# Shaping a minibinder against MsrA

The target is the bacterial peptide methionine sulfoxide reductase MsrA.

Target sequence: MKTLGKISKIALVAFFSLQTFSMAALAETTYLGGGCFWGVQDLIRKQPGVTATEVGYMGGDEAKANYELVHTGTTKFAETVKIDFDPKKTSFEKILLYFFKIHDPTTMNQQGNDKGPQYRSVIFYTSDKQRVIAQDMIARVNKSKAWKKPVVTEVTPSSKWIKAEDYHQDYLVKNPNGYTCHFERKIDL

Starting binder sequence: MSTKEKIERAKIKGEIEELKKQKKHVKRLRKIAKKSGNPTWLRRVEMMLKGLKEQQKKKEEELKQ

The two are predicted to dock like this:
Amino acid sequence: MKTLGKISKIALVAFFSLQTFSMAALAETTYLGGGCFWGVQDLIRKQPGVTATEVGYMGGDEAKANYELVHTGTTKFAETVKIDFDPKKTSFEKILLYFFKIHDPTTMNQQGNDKGPQYRSVIFYTSDKQRVIAQDMIARVNKSKAWKKPVVTEVTPSSKWIKAEDYHQDYLVKNPNGYTCHFERKIDL
Amino acid sequence: MSTKEKIERAKIKGEIEELKKQKKHVKRLRKIAKKSGNPTWLRRVEMMLKGLKEQQKKKEEELKQ
């Protein structure tokens, strides 16, 4: 009787541990900057297989990571969307194809009328496989001639993620008539 | 009023108070953006403030129902 109770408690702990491990193995994460993260998040959120999105900052000095300092243009932080996706339902390649259709990847430190290094085109990869896929996608986009200028998108390792304040999260859901300069272009890549 | 209704109204009131705190912060950012002379930055901050005002108004209307 007492031995069965101990076995039940051990089995319960092991069961929860296995569930946690399995969930982590099903998600893949990447980080994309393509101008104002309000518009990028709104469009990426809708893509098949995207399970979660969050907006924030990456690529700069952690001590300088807040909205006020990022907009001075004195940090290397980019406005960035953290993207979790189910690799059984989509792929990093499919997400990047869409990413290159929704923003101009040919302007240095700028997206439309949004000027500054925080609005640059950037891919923060989370694995060597993602790095290679990103580099191959840039070559593909350049070869397509869909954009009149070469892609200038930065490909760099992910680093410390700094979540933006809550009023930035899901901005265009909260403000449907809010500002965006992002749209899906009808282009073949 | 039902317990469920009391809980929901308390949640809405809490959301309104959070929106007021966010508006205060964004008003401070507007002062900074004006001093910076950066029109893109100022435009973004004014859009943020407008969005927060509209969200608060919507929540206040929900509380009246």

Nothing here is measured: every structure and outcome is a computed prediction.

## Contacts along the binder's helices

Round 1 changes I to V at position 32, in the binder's first helix, which is predicted to render the binder neither more nor less potent. Both side chains rest against the target's E68, so the extra carbon of isoleucine appears dispensable. The starting design remains the current lead.

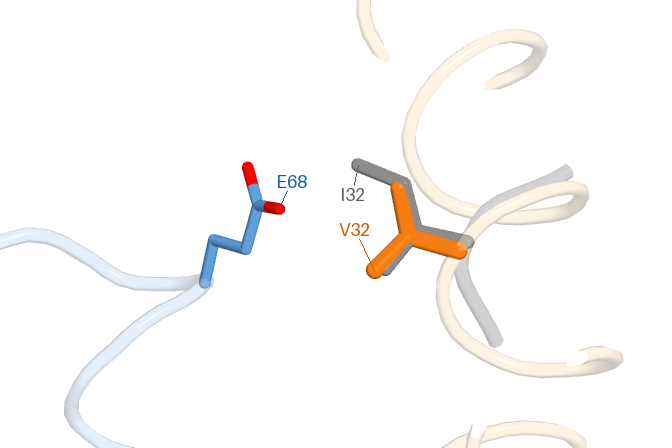
I to V at position 32 beside the target's E68, with the old side chain in gray, the new one in orange and target residues in blue. Throughout, dashed lines are the polar contacts of just the one model drawn; the text goes by what most predictions agree on, which may be fewer bonds.

In round 2, scoring L to V at position 52 suggests poorer binding, and the change is dropped. The binder's L52, in the second helix, only grazes the target's Y167, yet with valine the model cannot place the binder reliably. So light a contact does not readily explain the loss.

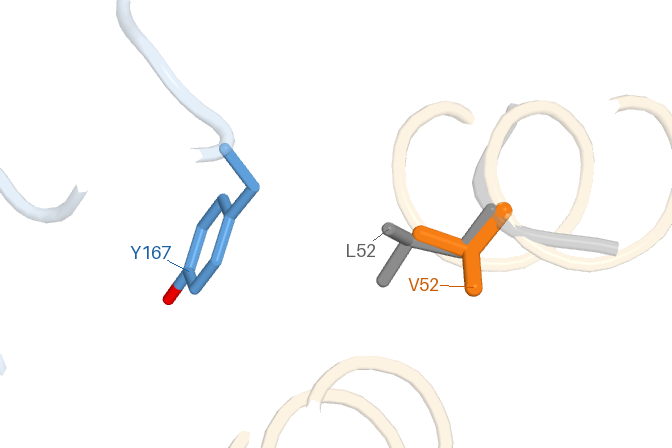
L to V at position 52, shown with the target's Y167.

Bearing G to T at position 51 in round 3, the binder is predicted to bind far less strongly. Its G51, in the second helix, just brushes the target's N175, and the threonine variant has no dependable bound structure. Glycine has no side chain, so threonine may need room that is not available. Glycine stays.

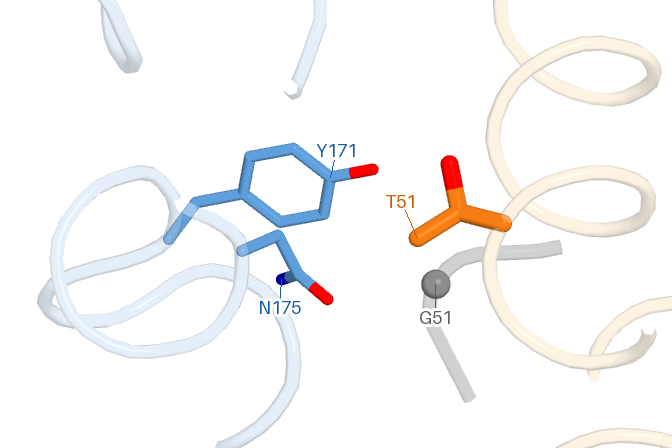
G to T at position 51, with the target's Y171 and N175.

Round 4 pairs I to H at position 32 with R to D at position 43, a combination modelled as affinity-reducing. In the current lead, I32 lies against the target's E68, and R43, in the second helix, forms a salt bridge with the target's D114. The variant's placement is uncertain. An aspartate near D114 could be repelled, but its effect cannot be separated from the histidine's. Neither change is kept.

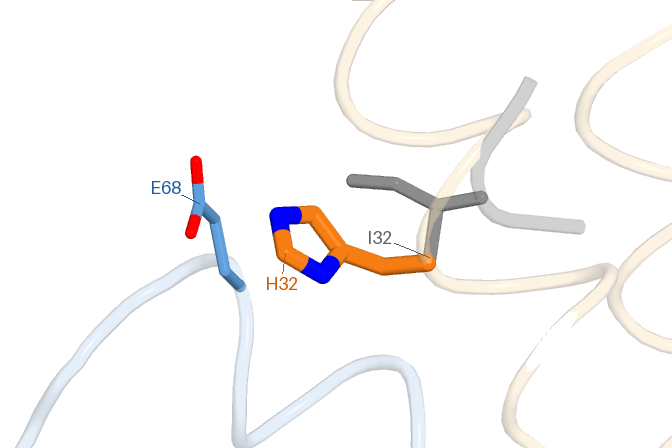
I to H at position 32, next to the target's E68.

When you put I to L at position 32 and L to D at position 52 into the binder in round 5, predicted affinity falls. The new L32 still meets the target's E68, and D52 gains a hydrogen bond to the target's Y167. Elsewhere, the binder's R43 gains packing against the target's N113, and its Q55 bonds to the backbone of the target's K174. However, the binder's H25, M47 and M48 lose contacts with the target's Y167, Y171 and H168, respectively. New hydrogen bonds need not add up to a better interface, and the pair is set aside.

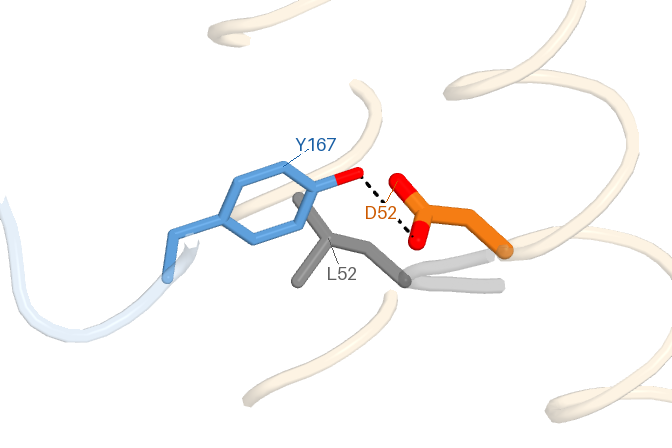
L to D at position 52, with the target's Y167.

In round 6, T to Q at position 40 together with G to S at position 51 is predicted to render the binder less potent. The binder's T40, in the second helix, hydrogen-bonds to the backbone of the target's N113 and sits against D114 beside it. The variant yields no trustworthy arrangement to compare. Glutamine may be too long for that bond, or serine may crowd position 51, as suspected for threonine. The current lead is unchanged.

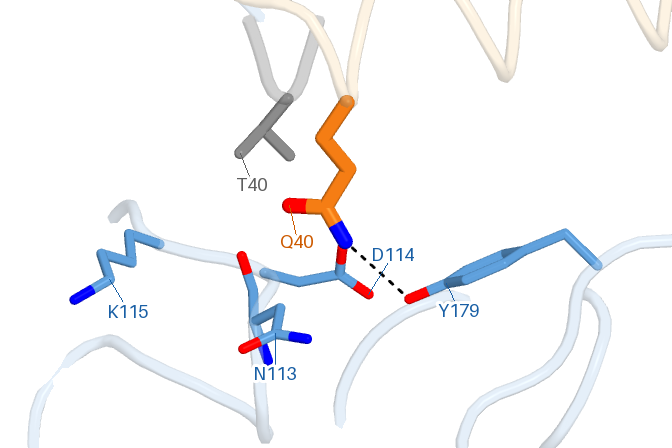
T to Q at position 40, among the target's N113, D114, K115 and Y179.

Scoring round 7, Q to V at position 22 with Q to D at position 55, suggests far poorer binding. The binder's Q22, in the first helix, leans on the target's Y167. Its Q55, in the second, touches the target's K174 and hydrogen-bonds to the neighboring N175. Both replacements are shorter and lack glutamine's amide, which could break these contacts, but the modelled complex is too uncertain to show it. Neither change can be blamed alone, and both glutamines stay.

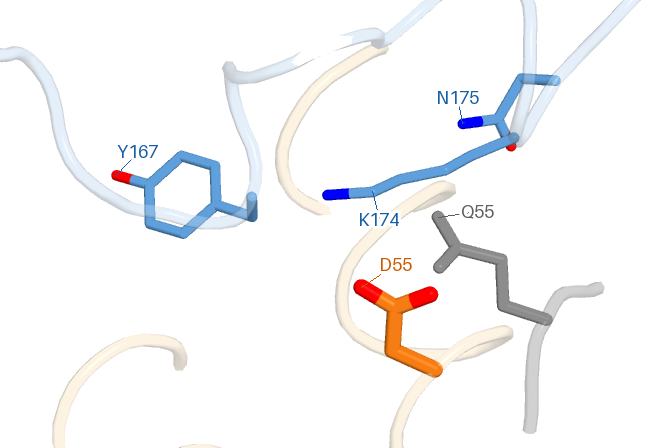
Q to D at position 55, with the target's Y167, K174 and N175.

## Around the target's C36, H71 and D114

Round 8 combines H to E at position 25 with R to H at position 44, and the binder bearing both is predicted to bind more strongly. In the first helix, H25 lies against the target's Y167, whereas E25 only skims it. In the second, R44 contacts the target's C36 and W38, forms a salt bridge with its E79 and hydrogen-bonds to its Y119. H44 instead nestles against the target's C36, Y119 and Y179 and hydrogen-bonds to its D114.

A compact, mostly neutral ring may suit these aromatic surroundings better than arginine, whose charge is costly to remove from water. Still, neither change is tested alone, so the credit belongs to the pair. Both enter the current lead.

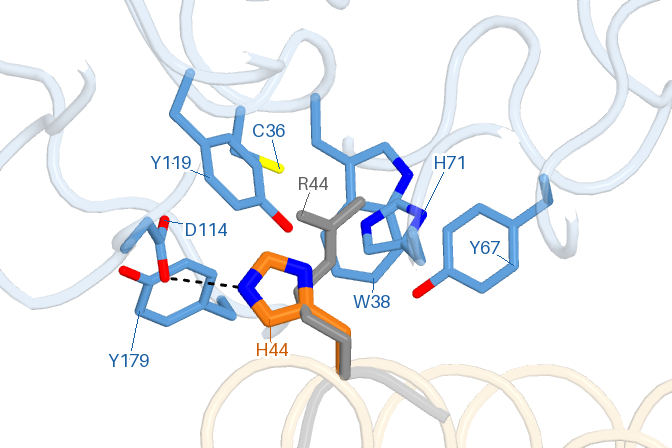
R to H at position 44, among target residues including C36, W38, D114, Y119 and Y179.

In round 9, W to Y at position 41 is computed to be an affinity-enhancing change. In the current lead, W41 of the second helix touches the target's Y67, E68 and H71. Tyrosine keeps Y67 and H71 and gives up E68. The contacts alone do not explain the gain, though a single ring may fit against the two target rings more comfortably than a bulky indole. Y41 is carried forward.

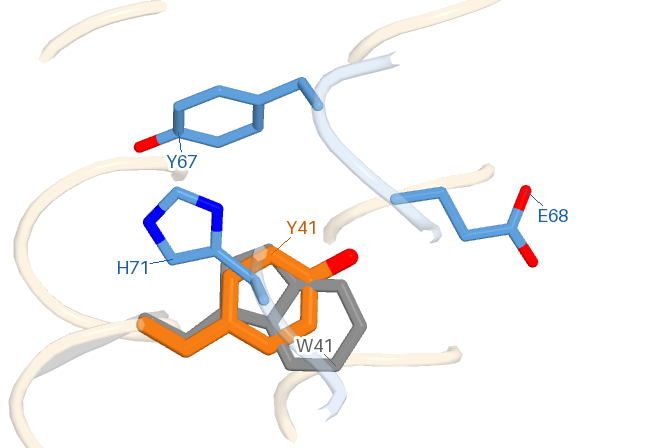
W to Y at position 41, with the target's Y67, E68 and H71.

When you put R to A at position 43 into the binder in round 10, predicted affinity holds. Arginine hydrogen-bonds to the backbone of the target's N113 and pairs with its D114, while alanine makes no lasting contact. The binder's T40 also loses a backbone bond to the target's K115, and its H44 loses contact with the target's Y119. Water competes for polar groups, so arginine's interactions may be worth less than they look. The current lead keeps R43.

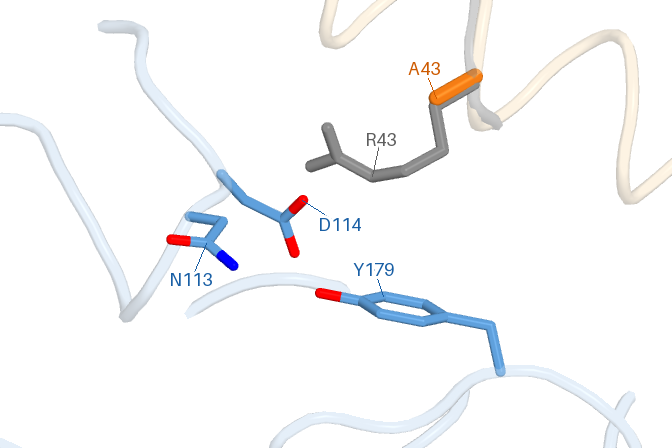
R to A at position 43, near the target's N113, D114 and Y179.

## Around the target's W38, E68 and Y167

In round 11, M to W at position 48 is predicted to render the binder far less potent. From the second helix, M48 reaches the target's W38, Y67, Y167 and H168. Tryptophan loses W38, and the binder's V26 comes away from the target's Y167. The rigid indole is probably too large to settle where flexible methionine does, and it is rejected.

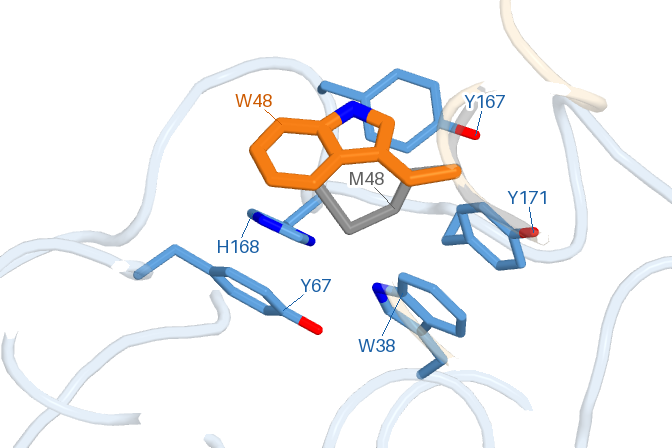
M to W at position 48, among the target's W38, Y67, Y167, H168 and Y171.

Scoring R to N at position 28 in round 12 suggests poorer binding. The binder's R28, in the first helix, forms a salt bridge with the target's E68, whereas the short, neutral asparagine finds no stable partner. The binder's Q55 gains contact with the target's K174, apparently without making up the difference. This salt bridge seems to matter more than the one at position 43, and R28 stays.

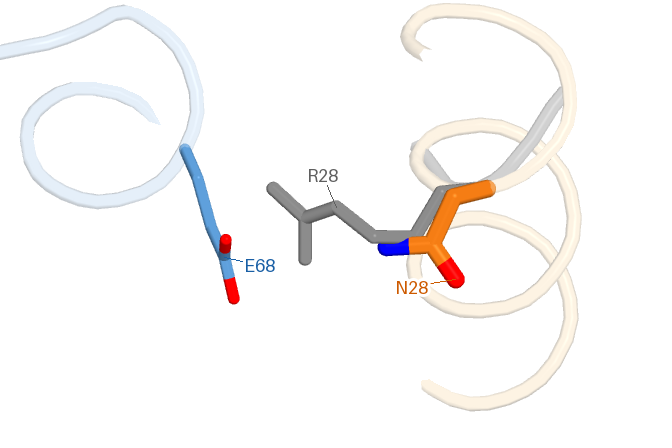
R to N at position 28, with the target's E68.

Bearing L to F at position 29 in round 13, the binder is expected to bind far less strongly. Leucine, in the first helix, rests on the target's E68, and phenylalanine keeps that contact while adding the target's Y67. However, the binder's E25 now lies close to the target's E165, bringing two negative charges together. The larger ring may shift the helix unfavorably, so that a local gain costs more elsewhere. L29 is retained.

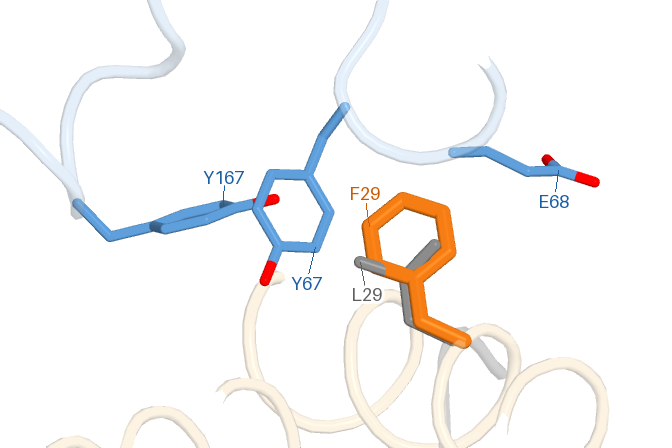
L to F at position 29, with the target's Y67, E68 and Y167.

In round 14, L to W at position 52 is modelled as a strongly affinity-reducing change. In the current lead, L52 has no persistent contact with the target, while tryptophan reaches the target's Y167 and Y171. The binder's M48 also gains Y171, but its L29, M47 and Q55 lose contacts with the target's E68, W38 and N175, respectively. Tryptophan may act as a wedge. Since the smaller valine also fares worse, leucine may offer the right size and helix-forming tendency to support its neighbors, and it stays.

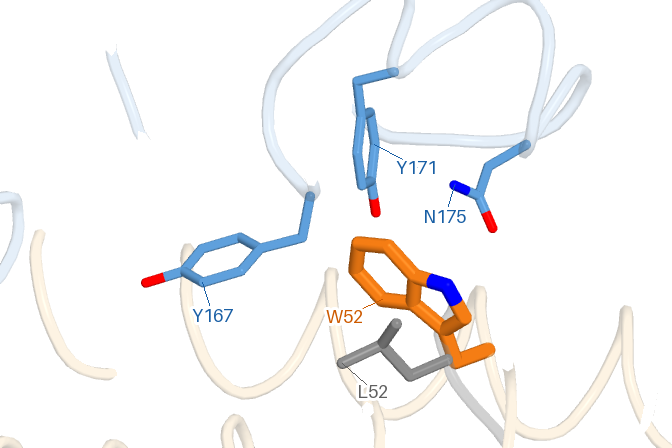
L to W at position 52, with the target's Y167, Y171 and N175.

When you put M to L at position 48 into the binder in round 15, predicted affinity rises. Leucine keeps methionine's contacts with the target's W38, Y67, Y167 and H168 and adds its Y171. The binder's Q22 gains a hydrogen bond to the target's D166, while the backbone of the binder's M47 loses one to Y171. Taken with the tryptophan result, this suggests that the aromatic pocket prefers a compact hydrophobic group. Leucine also has less flexibility to lose on binding than methionine. L48 joins the current lead.

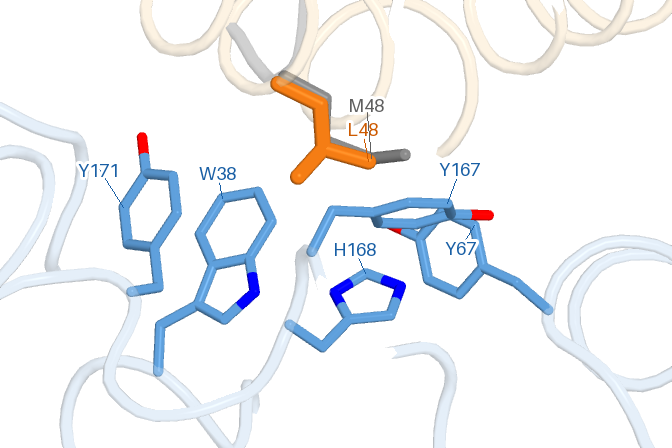
M to L at position 48, among the target's W38, Y67, Y167, H168 and Y171.

## Beside the target's Y179 and Y67

In round 16, M to L at position 47 is predicted to leave the binder about as potent as before. Either side chain extends from the second helix to the target's W38 and Y179. The swap that helps at position 48 finds no new partner here, which may be why it makes little difference. M47 stays.

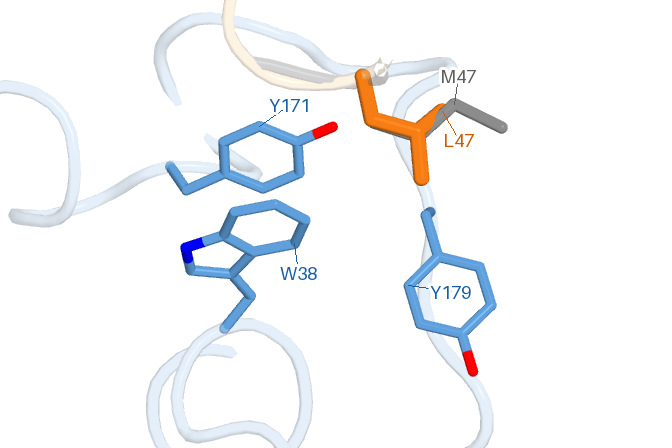
M to L at position 47, with the target's W38, Y171 and Y179.

Scoring Y to F at position 41 in round 17 suggests essentially unchanged binding. Both rings lie against the target's Y67 and H71, so the ring probably matters more than its hydroxyl. The binder's Q22 loses its hydrogen bond to the target's D166 at no evident cost. The current lead keeps Y41.

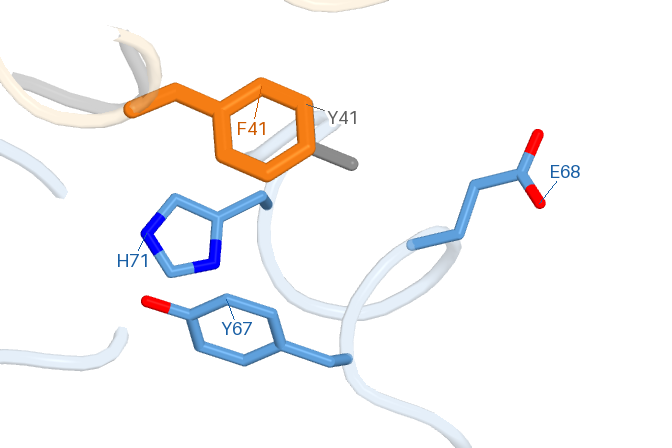
Y to F at position 41, with the target's Y67, E68 and H71.

Bearing R to M at position 43 in round 18, the binder is predicted to bind with about the same strength. Methionine trades arginine's polar contacts with the target's N113 and D114 for packing against the target's Y179. As with alanine, a positive charge seems optional here. With no gain from the change, R43 remains.

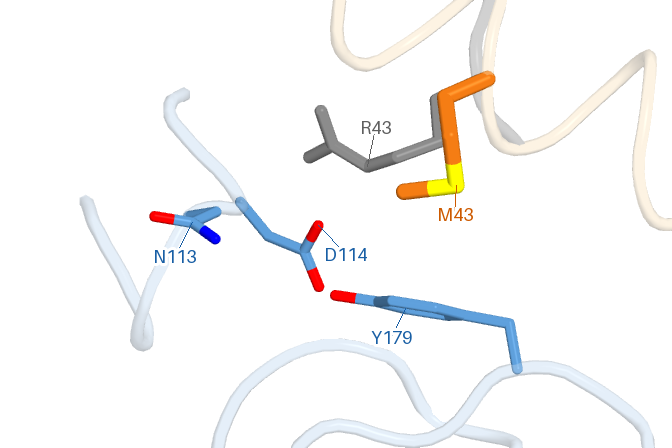
R to M at position 43, near the target's N113, D114 and Y179.

## The interface as a whole

The best design comes from round 15 and is predicted to bind far better than the start, with a confidently modelled interface. It carries H to E at position 25, W to Y at position 41, R to H at position 44 and M to L at position 48.

Final binder sequence: MSTKEKIERAKIKGEIEELKKQKKEVKRLRKIAKKSGNPTYLRHVEMLLKGLKEQQKKKEEELKQ

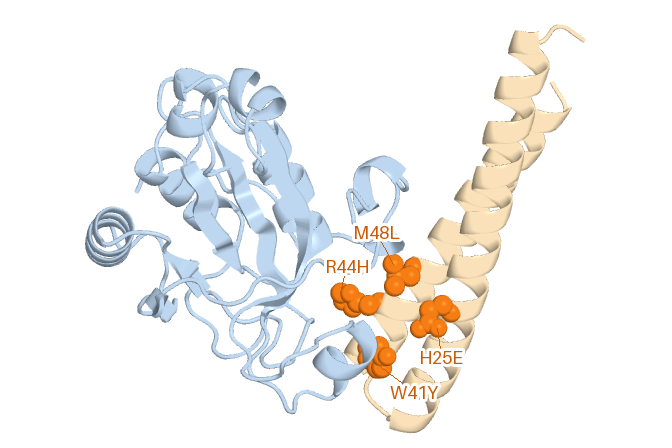
The whole final complex, with the target in pale blue, the binder in pale orange and the side chains that differ from the start as orange spheres.

The predictions favor a second helix that presents moderately sized side chains to the target's aromatic residues. That means leucine at binder position 48, tyrosine or phenylalanine at 41, and methionine or leucine at 47. Histidine at 44, beside the target's C36, is favored in combination with glutamate at 25. In the first helix, the predictions favor arginine at 28 and leucine at 29, both facing the target's E68. Position 32 accepts isoleucine or valine, and position 43 accepts arginine, alanine or methionine.

They also favor leaving the binder's G51 and L52 alone, although these hardly touch the target. Its polar Q22, T40 and Q55 look worth keeping too, on the weaker evidence of paired changes. They disfavor large aromatic side chains at 29, 48 and 52, and every pair that places aspartate at 43, 52 or 55 fares worse. Against this target, the predictions reward a close fit over added bulk.